# Side-chain swaps in a nanobody against an enoyl-ACP reductase-like protein

The target was a bacterial enoyl-ACP reductase-like protein.

Target sequence: MTVSGGGAIVNVSSAAATLGSPGEYVHYAAAKGAVDTMTVGLSKEVGPAGIRVNAVAPGVIRTEFHADPERPDKLGPSTPLGRPGLPEEIAGAVAWLLSPDASYATGTVMRVAGGR

Starting nanobody, numbered sequentially along the chain: EVQLLESGGGLVQPGGSLRLSCAASGRTEGILLMGWFRQAPGKGREFVATIIVSNGRTYYGDSVKGRFTISRDNSKNTAYLQMNSLRAEDTAVYYCAALAEEPVSEGLYIFEFYWGQGTQVTVSS

Computed backbone of the complex, before any changes:
């Protein structure tokens, strides 16, 4: 996933949500590696032009919209923070990376995953 | 999926004000963040402002800080950009954007950005 904003780009790397269906999940998982590598490479190419490029890589996130609330509650305790993350915790990272408060951040793949 | 519709663009004199609106529809309960970007002719798309849905925290680009205010009406799934003290340099197409969770299959979700079609703001004497 990519977001383009003048002077700052934030990619959202593939979710760490549990993969359940073959085929589509294989393509999705493979794309995560490409997003991470592209983030680092592009940041080096466009850094001299003042453009920052970063990614957020989410871990286990509790979503209220999915019908399977048990999955985050089962996986979350195994993280160092002992819980699943909240969707707004991902949104906050994305918003910060887009903002000028992150002016020295480029080329990072920011894991927001409770320590996993 | 989420659809975004901007409104409120137009012509305005330097020093004037304008308020943009972005109405979200579709799967709006998954929206985590709404924001505004702009693209002036011959330039790349520039971050303007964002607001986090859950806690109202806002972030602004340096070129607009102090002059523009983003806000949101939770009950209407609508984000607003109040633009004050407008300058010729603010002339651009303004795009609404939203970050939302999207389910892909059972137990799997991604985070996806959605974009509106844009609304033109022209600041000219």

All structures here were computed, and every verdict on binding came from a prediction, not a measurement.

## 1. Glutamate 101 to valine

Swapping glutamate 101 to valine, in the binder's CDR3 loop, was predicted to improve binding. Glu101 had hydrogen-bonded to the target's Thr63 and rested against Thr63, Phe65 and Pro87. Valine kept only Phe65. Elsewhere, the binder's Arg27 and Glu29 lost touch with that same ring, and its Leu108 left the target's Leu19.

These losses did not explain the gain. Possibly a charged carboxylate was costly to bury beside phenylalanine and proline, where a small nonpolar group would be more at home. This design became the parent, the base for further swaps.

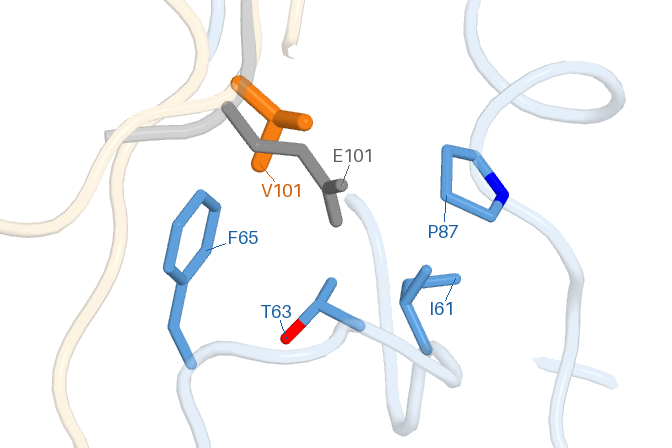
Glutamate 101 to valine, with the old side chain in gray, the new one in orange, and target residues Ile61, Thr63, Phe65 and Pro87 in blue. Dashes in these pictures mark polar contacts in a single prediction; only those that persist from model to model count as bonds in the text.

## 2. Isoleucine 52 to threonine, proline 103 to serine

Isoleucine 52 to threonine in CDR2, together with proline 103 to serine in CDR3, was predicted to be tolerated. Ile52 had only grazed the target's Ala91 and Gly92, and threonine was similarly loose against Ala95. Pro103 had leaned on the target's Phe65, whereas serine just brushed Thr63. Neither original side chain seemed essential in this setting, but the polar pair offered no advantage, and the parent was kept.

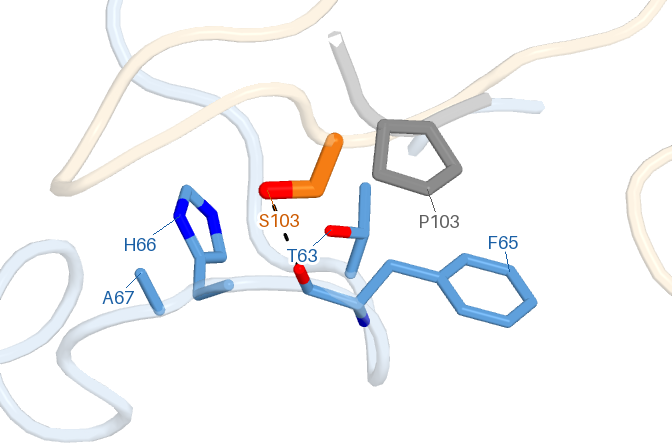
Proline 103 to serine, beside target residues Thr63, Phe65, His66 and Ala67.

## 3. Leucine 32 to tyrosine, leucine 99 to phenylalanine

This design combined leucine 32 to tyrosine in CDR1 with leucine 99 to phenylalanine in CDR3, and was predicted to be advantageous. Both positions faced the target helix running from Pro87 to Leu98. Tyr32 kept leucine's contact with Pro87 and added Glu88. Phe99 held on to Ala91 and Val94 and also reached Ile90. Nearby, the binder's Leu33 gained the target's Val94, and its Val101 gained Thr63.

Larger side chains plausibly covered more of this mostly nonpolar helix face, though this comparison alone could not say which swap helped. Both were carried forward.

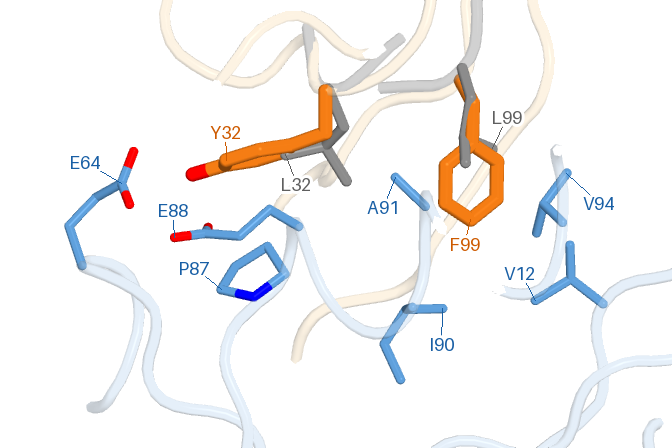
Leucine 99 to phenylalanine and leucine 32 to tyrosine, with target residues including Pro87, Glu88, Ile90, Ala91 and Val94.

## 4. Arginine 27 to methionine, leucine 33 to phenylalanine, glycine 107 to tryptophan

Arginine 27 to methionine and leucine 33 to phenylalanine in CDR1, plus glycine 107 to tryptophan in CDR3, were predicted to impair binding severely. Met27 lay against the target's Phe65, as arginine had in the parent. Phe33 added the target's Ala91 to Val94 and Ala95. Where Gly107 had scarcely reached the target's Ala67, tryptophan settled against Tyr25 and hydrogen-bonded to it through its own backbone.

The binder's Glu106 also formed a backbone hydrogen bond with the target's Ala67, but binder residues Ile52 and Phe113 lost Ala95 and Val12, respectively. The added bulk may have pushed the loops out of a better fit, although no single swap could be blamed. All were dropped.

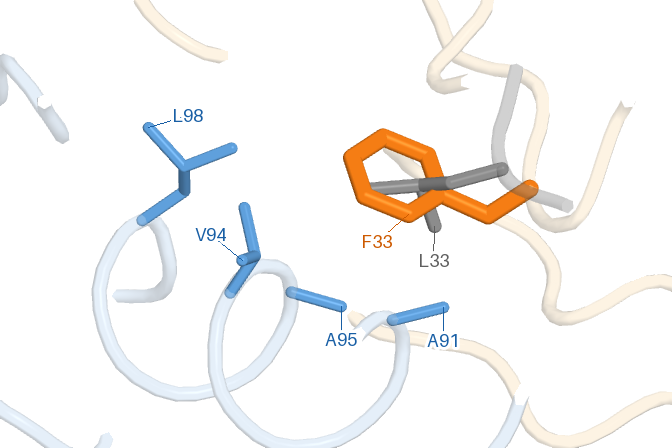
Leucine 33 to phenylalanine, facing target residues Ala91, Val94, Ala95 and Leu98.

## 5. Tyrosine 109 to phenylalanine

Predicted binding was essentially unchanged by tyrosine 109 to phenylalanine in CDR3. The tyrosine had hydrogen-bonded to the backbone of the target's Ile61 and touched Ile61, Thr63 and His66. Phenylalanine, which lacks the hydroxyl, kept only Thr63. That bond was apparently worth little, perhaps because water could satisfy the same groups in the unbound proteins. The parent retained Tyr109.

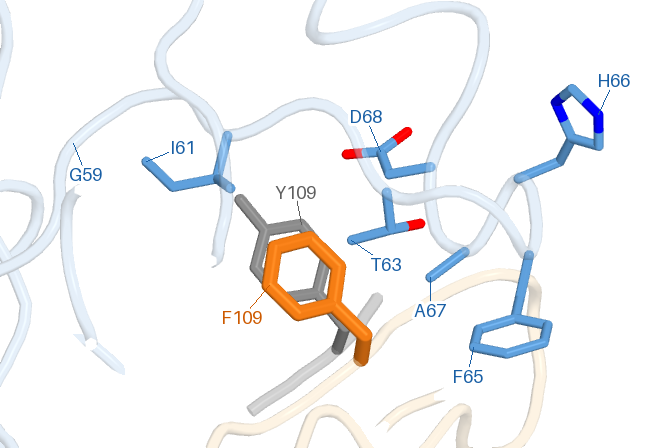
Tyrosine 109 to phenylalanine, along the target loop that includes Ile61, Thr63, Phe65 and His66.

## 6. Leucine 108 to isoleucine

Next door in CDR3, leucine 108 to isoleucine was predicted to be neutral. Both side chains rested on the target's Tyr25. They share size and nonpolar character, and this contact seemed indifferent to where the chain branched. The swap was not kept.

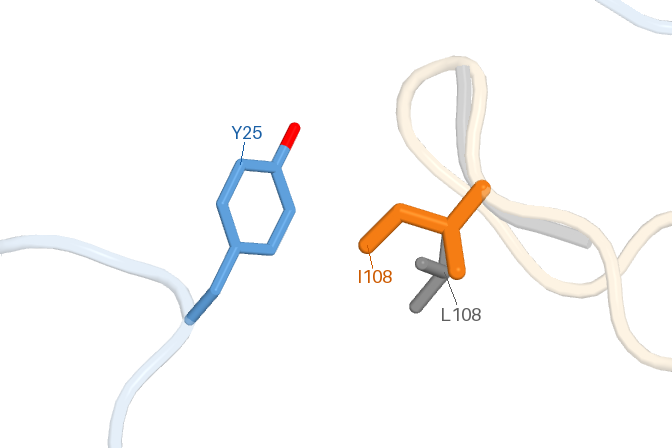
Leucine 108 to isoleucine, next to the target's Tyr25.

## 7. Phenylalanine 111 to isoleucine

Changing phenylalanine 111 to isoleucine in CDR3 was predicted to be damaging. The ring had sat among the target's Val12, Pro58, Ile61, Pro87 and Ile90, a hydrophobic patch where strand, loop and helix met. Isoleucine reached only Val12 and Pro58, and the binder's framework residue Phe47 also lost the target's Pro100. Being nonpolar was apparently not enough: a broad ring seemed necessary to span the patch. Phe111 stayed.

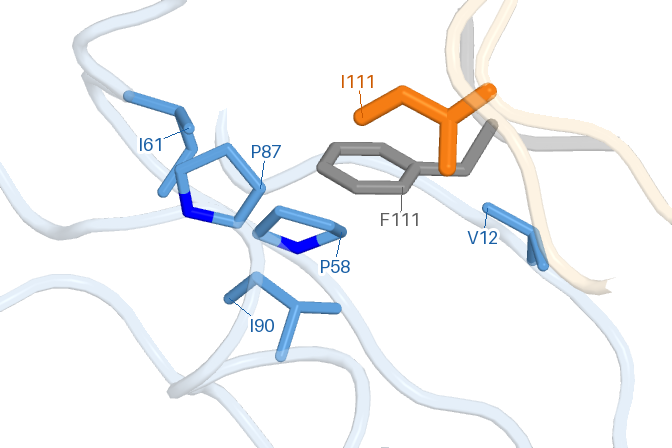
Phenylalanine 111 to isoleucine, among target residues Val12, Pro58, Ile61, Pro87 and Ile90.

## 8. Tyrosine 32 to leucine

Returning tyrosine 32 to leucine was predicted to improve binding. This CDR1 position still touched the target's Pro87 but gave up Glu88, so the contacts offered no clear reason. A compact aliphatic side chain may simply have fitted better beside the proline.

The reversal also untangled design 3. The binder now differed from design 1 only by Phe99, so the earlier gain could be assigned to that ring, with Tyr32 a drag on it. This design became the parent.

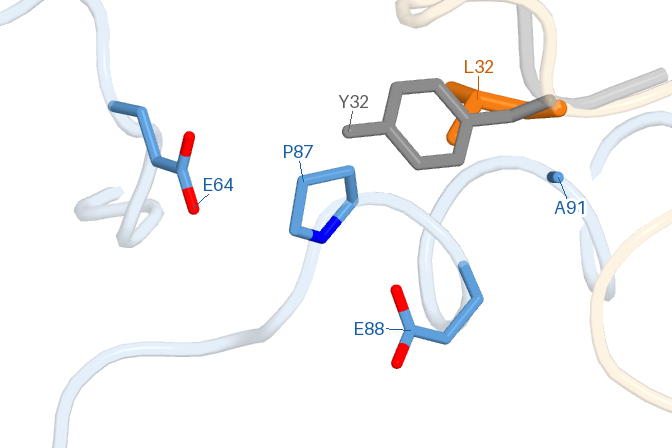
Tyrosine 32 to leucine, near target residues Glu64, Pro87, Glu88 and Ala91.

## 9. Isoleucine 52 to leucine, leucine 108 to glycine, tyrosine 109 to phenylalanine

Made together, isoleucine 52 to leucine, leucine 108 to glycine and tyrosine 109 to phenylalanine were predicted to be advantageous. In CDR2, Ile52 had met only the target's Ala95, while leucine lay across Ala91, Gly92 and Ala95. Such small residues leave a shallow surface on a helix, which leucine's shape may have suited.

In CDR3, Leu108 had merely skimmed the target's Leu19 and Phe65, and glycine made no lasting contact. Phe109 kept the target's Thr63 and exchanged Phe65 and His66 for Ile61. Meanwhile, binder residues Leu33 and Phe111 lost Val94 and Ile61, respectively.

Phe109 alone had been neutral in an earlier parent, which hinted at Leu52's fit or Gly108's flexibility as the cause, but neither was isolated. All three swaps entered the parent.

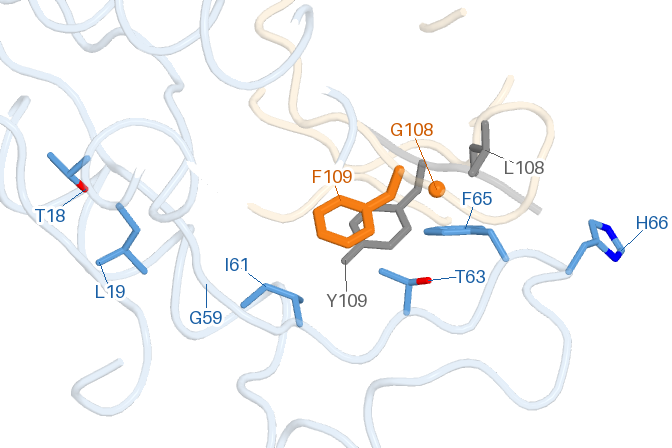
Tyrosine 109 to phenylalanine and leucine 108 to glycine, with target residues including Leu19, Ile61, Thr63, Phe65 and His66.

## 10. Phenylalanine 113 to leucine

Near the end of CDR3, phenylalanine 113 to leucine was predicted to impair binding. The ring had bridged the target's Val10, on a strand, and Val94, on the helix. Leucine held no consistent contact, and the binder's Phe99 lost the target's Ile90. As at position 111, a smaller aliphatic group probably could not reach as far as the ring. The parent was unchanged.

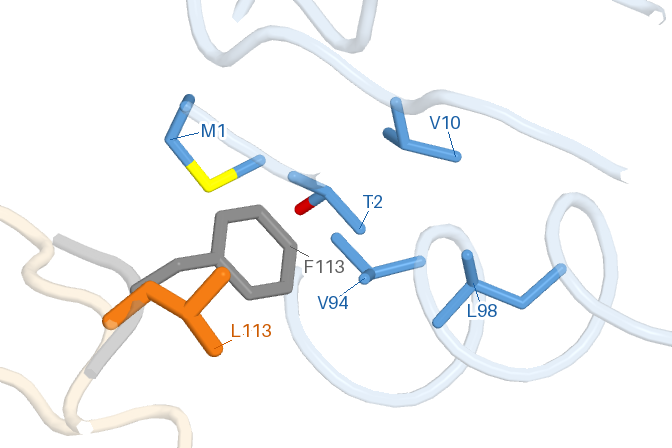
Phenylalanine 113 to leucine, with target residues Met1, Thr2, Val10, Val94 and Leu98.

## 11. Phenylalanine 99 to tyrosine

The swap of phenylalanine 99 to tyrosine was predicted to be damaging. Tyrosine stayed on the target's Ala91 and Val94 but lost Ile90, while the binder's Phe113 picked up Leu98. A hydroxyl is expensive to bury without a hydrogen-bond partner, and among these nonpolar side chains it may have forced the ring to shift. Phe99 was retained.

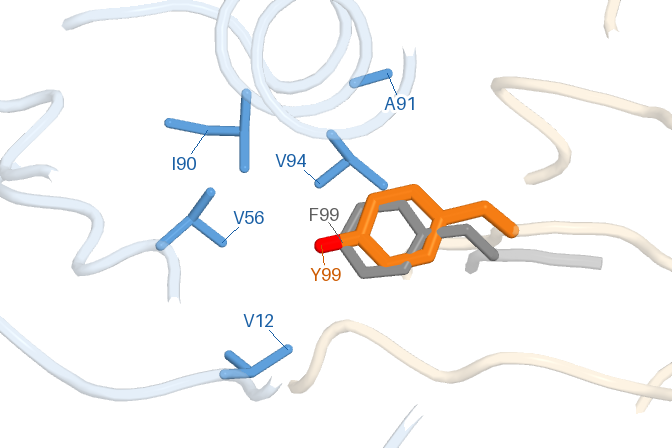
Phenylalanine 99 to tyrosine, amid target residues Val12, Val56, Ile90, Ala91 and Val94.

## 12. Phenylalanine 109 to isoleucine

Phenylalanine 109 to isoleucine was predicted to be tolerated. Isoleucine met the target's Ile61 and Thr63 just as the ring had, and the binder's Phe111 regained Ile61. Unlike position 111, this site seemed content with either an aromatic or an aliphatic side chain. With no clear gain, the parent kept Phe109.

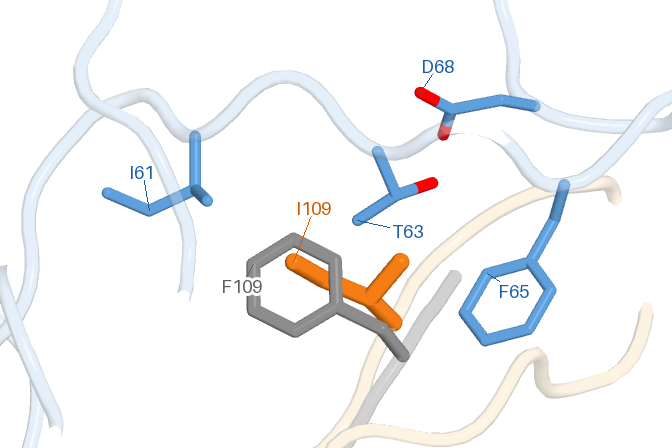
Phenylalanine 109 to isoleucine, beside target residues Ile61, Thr63, Phe65 and Asp68.

## 13. Leucine 33 to isoleucine

In CDR1, leucine 33 to isoleucine left predicted binding about where it was. Leucine had touched the target's Ala95, and isoleucine added Ala91 and Val94. However, the binder's Phe99, which shared that stretch of helix, lost Ile90. The gain at one position may have been offset at its neighbour. Leu33 remained.

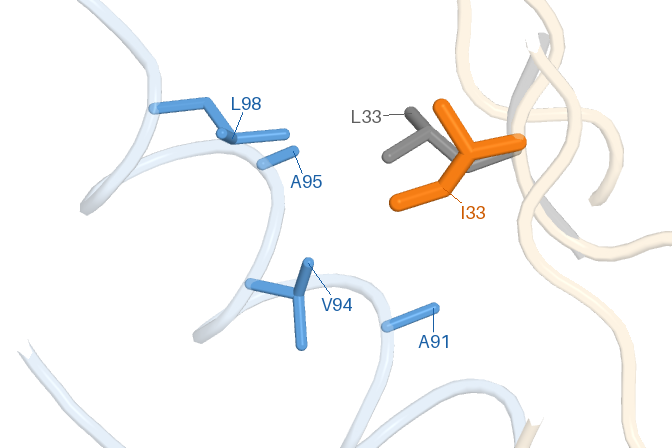
Leucine 33 to isoleucine, facing target residues Ala91, Val94, Ala95 and Leu98.

## 14. Proline 103 to histidine

Little change in binding was predicted for proline 103 to histidine. Either residue rested against the target's Phe65. Taken with the serine in design 2, this suggested that CDR3 did not depend on proline's rigidity here. The swap was not adopted.

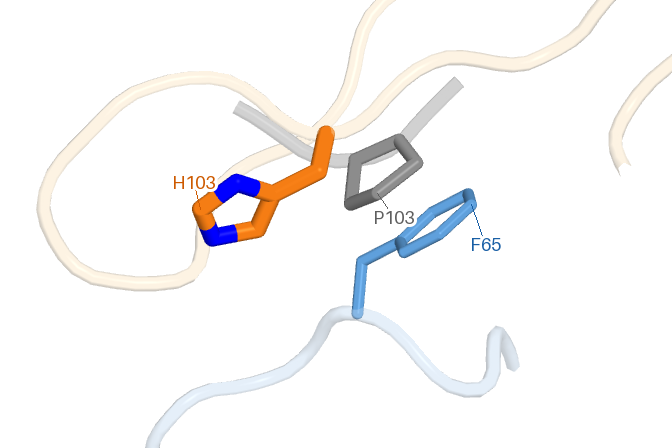
Proline 103 to histidine, next to the target's Phe65.

## 15. Phenylalanine 111 to isoleucine

Tried on the current parent, phenylalanine 111 to isoleucine was again predicted to impair binding. The ring had contacted the target's Val12, Pro58, Pro87 and Ile90, whereas isoleucine hardly reached even Val12. Binder residues Val101 and Phe113 gained the target's Thr63 and Leu98, respectively, while the binder's Ser54 lost Glu88. The same outcome in a different background strengthened the case that this patch needed the larger side chain, and Phe111 stayed.

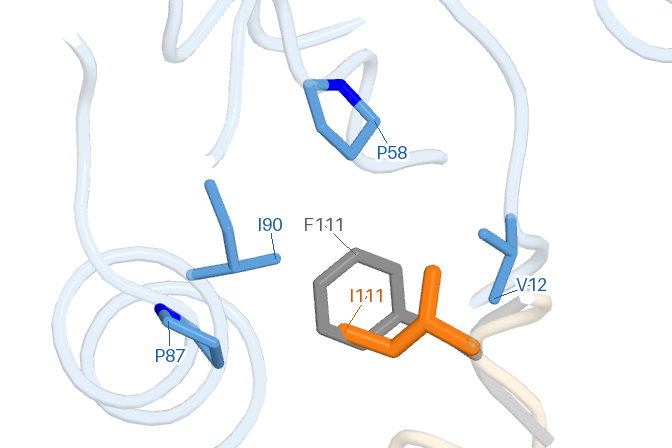
Phenylalanine 111 to isoleucine, among target residues Val12, Pro58, Pro87 and Ile90.

## 16. Leucine 32 to methionine, leucine 33 to serine

Pairing leucine 32 to methionine with leucine 33 to serine in CDR1 was predicted to be damaging. Methionine kept the target's Pro87 and Ala91 and added Glu88. Serine gave up leucine's hold on the target's Ala95 and found no stable replacement. The binder's Leu52 also lost Ala95, although its Thr50 gained that contact.

A small polar residue may have left the nonpolar helix poorly covered, but methionine could also have contributed, since leucine had already outperformed tyrosine at position 32. Neither swap was kept.

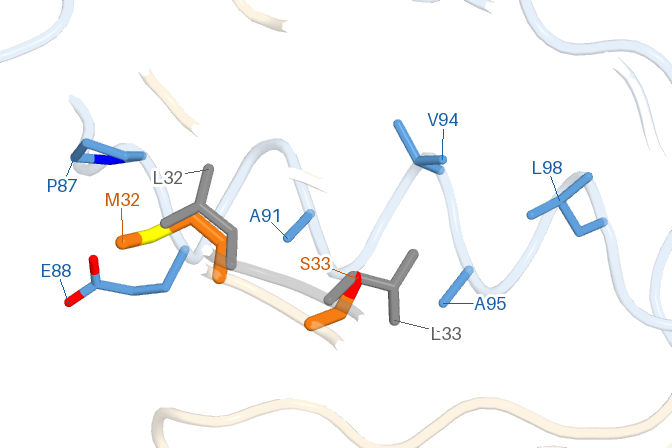
Leucine 32 to methionine and leucine 33 to serine, along target residues Pro87, Glu88, Ala91, Val94, Ala95 and Leu98.

## What this target wants from a binder

Design 9 was the best overall, with a confidently modelled interface and predicted binding far better than at the start. It carried isoleucine 52 to leucine, leucine 99 to phenylalanine, glutamate 101 to valine, leucine 108 to glycine and tyrosine 109 to phenylalanine.

Its sequence: EVQLLESGGGLVQPGGSLRLSCAASGRTEGILLMGWFRQAPGKGREFVATILVSNGRTYYGDSVKGRFTISRDNSKNTAYLQMNSLRAEDTAVYYCAAFAVEPVSEGGFIFEFYWGQGTQVTVSS

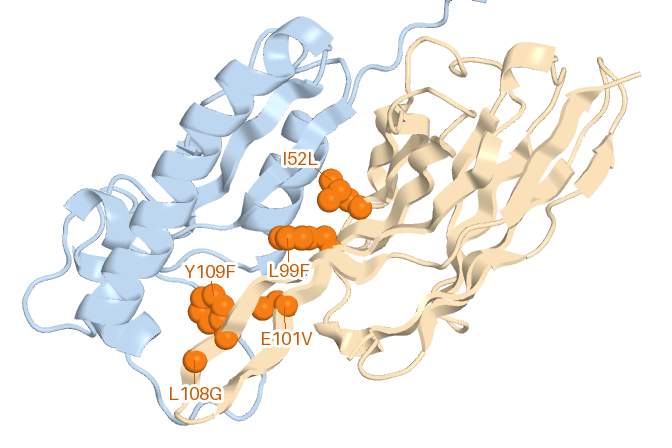
The whole final complex, with the target in pale blue, the binder in pale orange, and side chains that differ from the start as orange spheres.

The predictions favored nonpolar cover over the target's Pro87 to Leu98 helix and the strand beside it. CDR3 phenylalanines carried the core: Phe99 on the target's Ile90, Ala91 and Val94, Phe111 on Val12, Pro58, Pro87 and Ile90, and Phe113 on Val10 and Val94. Binder leucines at 32, 33 and 52 lined the helix, with isoleucine also accepted at 33. The binder's Phe37, Phe47, Tyr59 and Asp62 covered the helix's far end and the following loop, but were never varied.

Beside the target's Ile61 to Phe65 loop, the predictions preferred valine to glutamate at binder position 101 and were otherwise permissive. Position 109 accepted tyrosine, phenylalanine or isoleucine, and positions 103 and 108 also took varied residues.

They disfavored smaller aliphatic side chains at 111 and 113, tyrosine at 99 or 32, the Met32 and Ser33 pair, and above all the combination of Met27, Phe33 and Trp107. Overall, they rewarded well-fitted hydrophobic side chains more reliably than extra contacts or hydrogen bonds.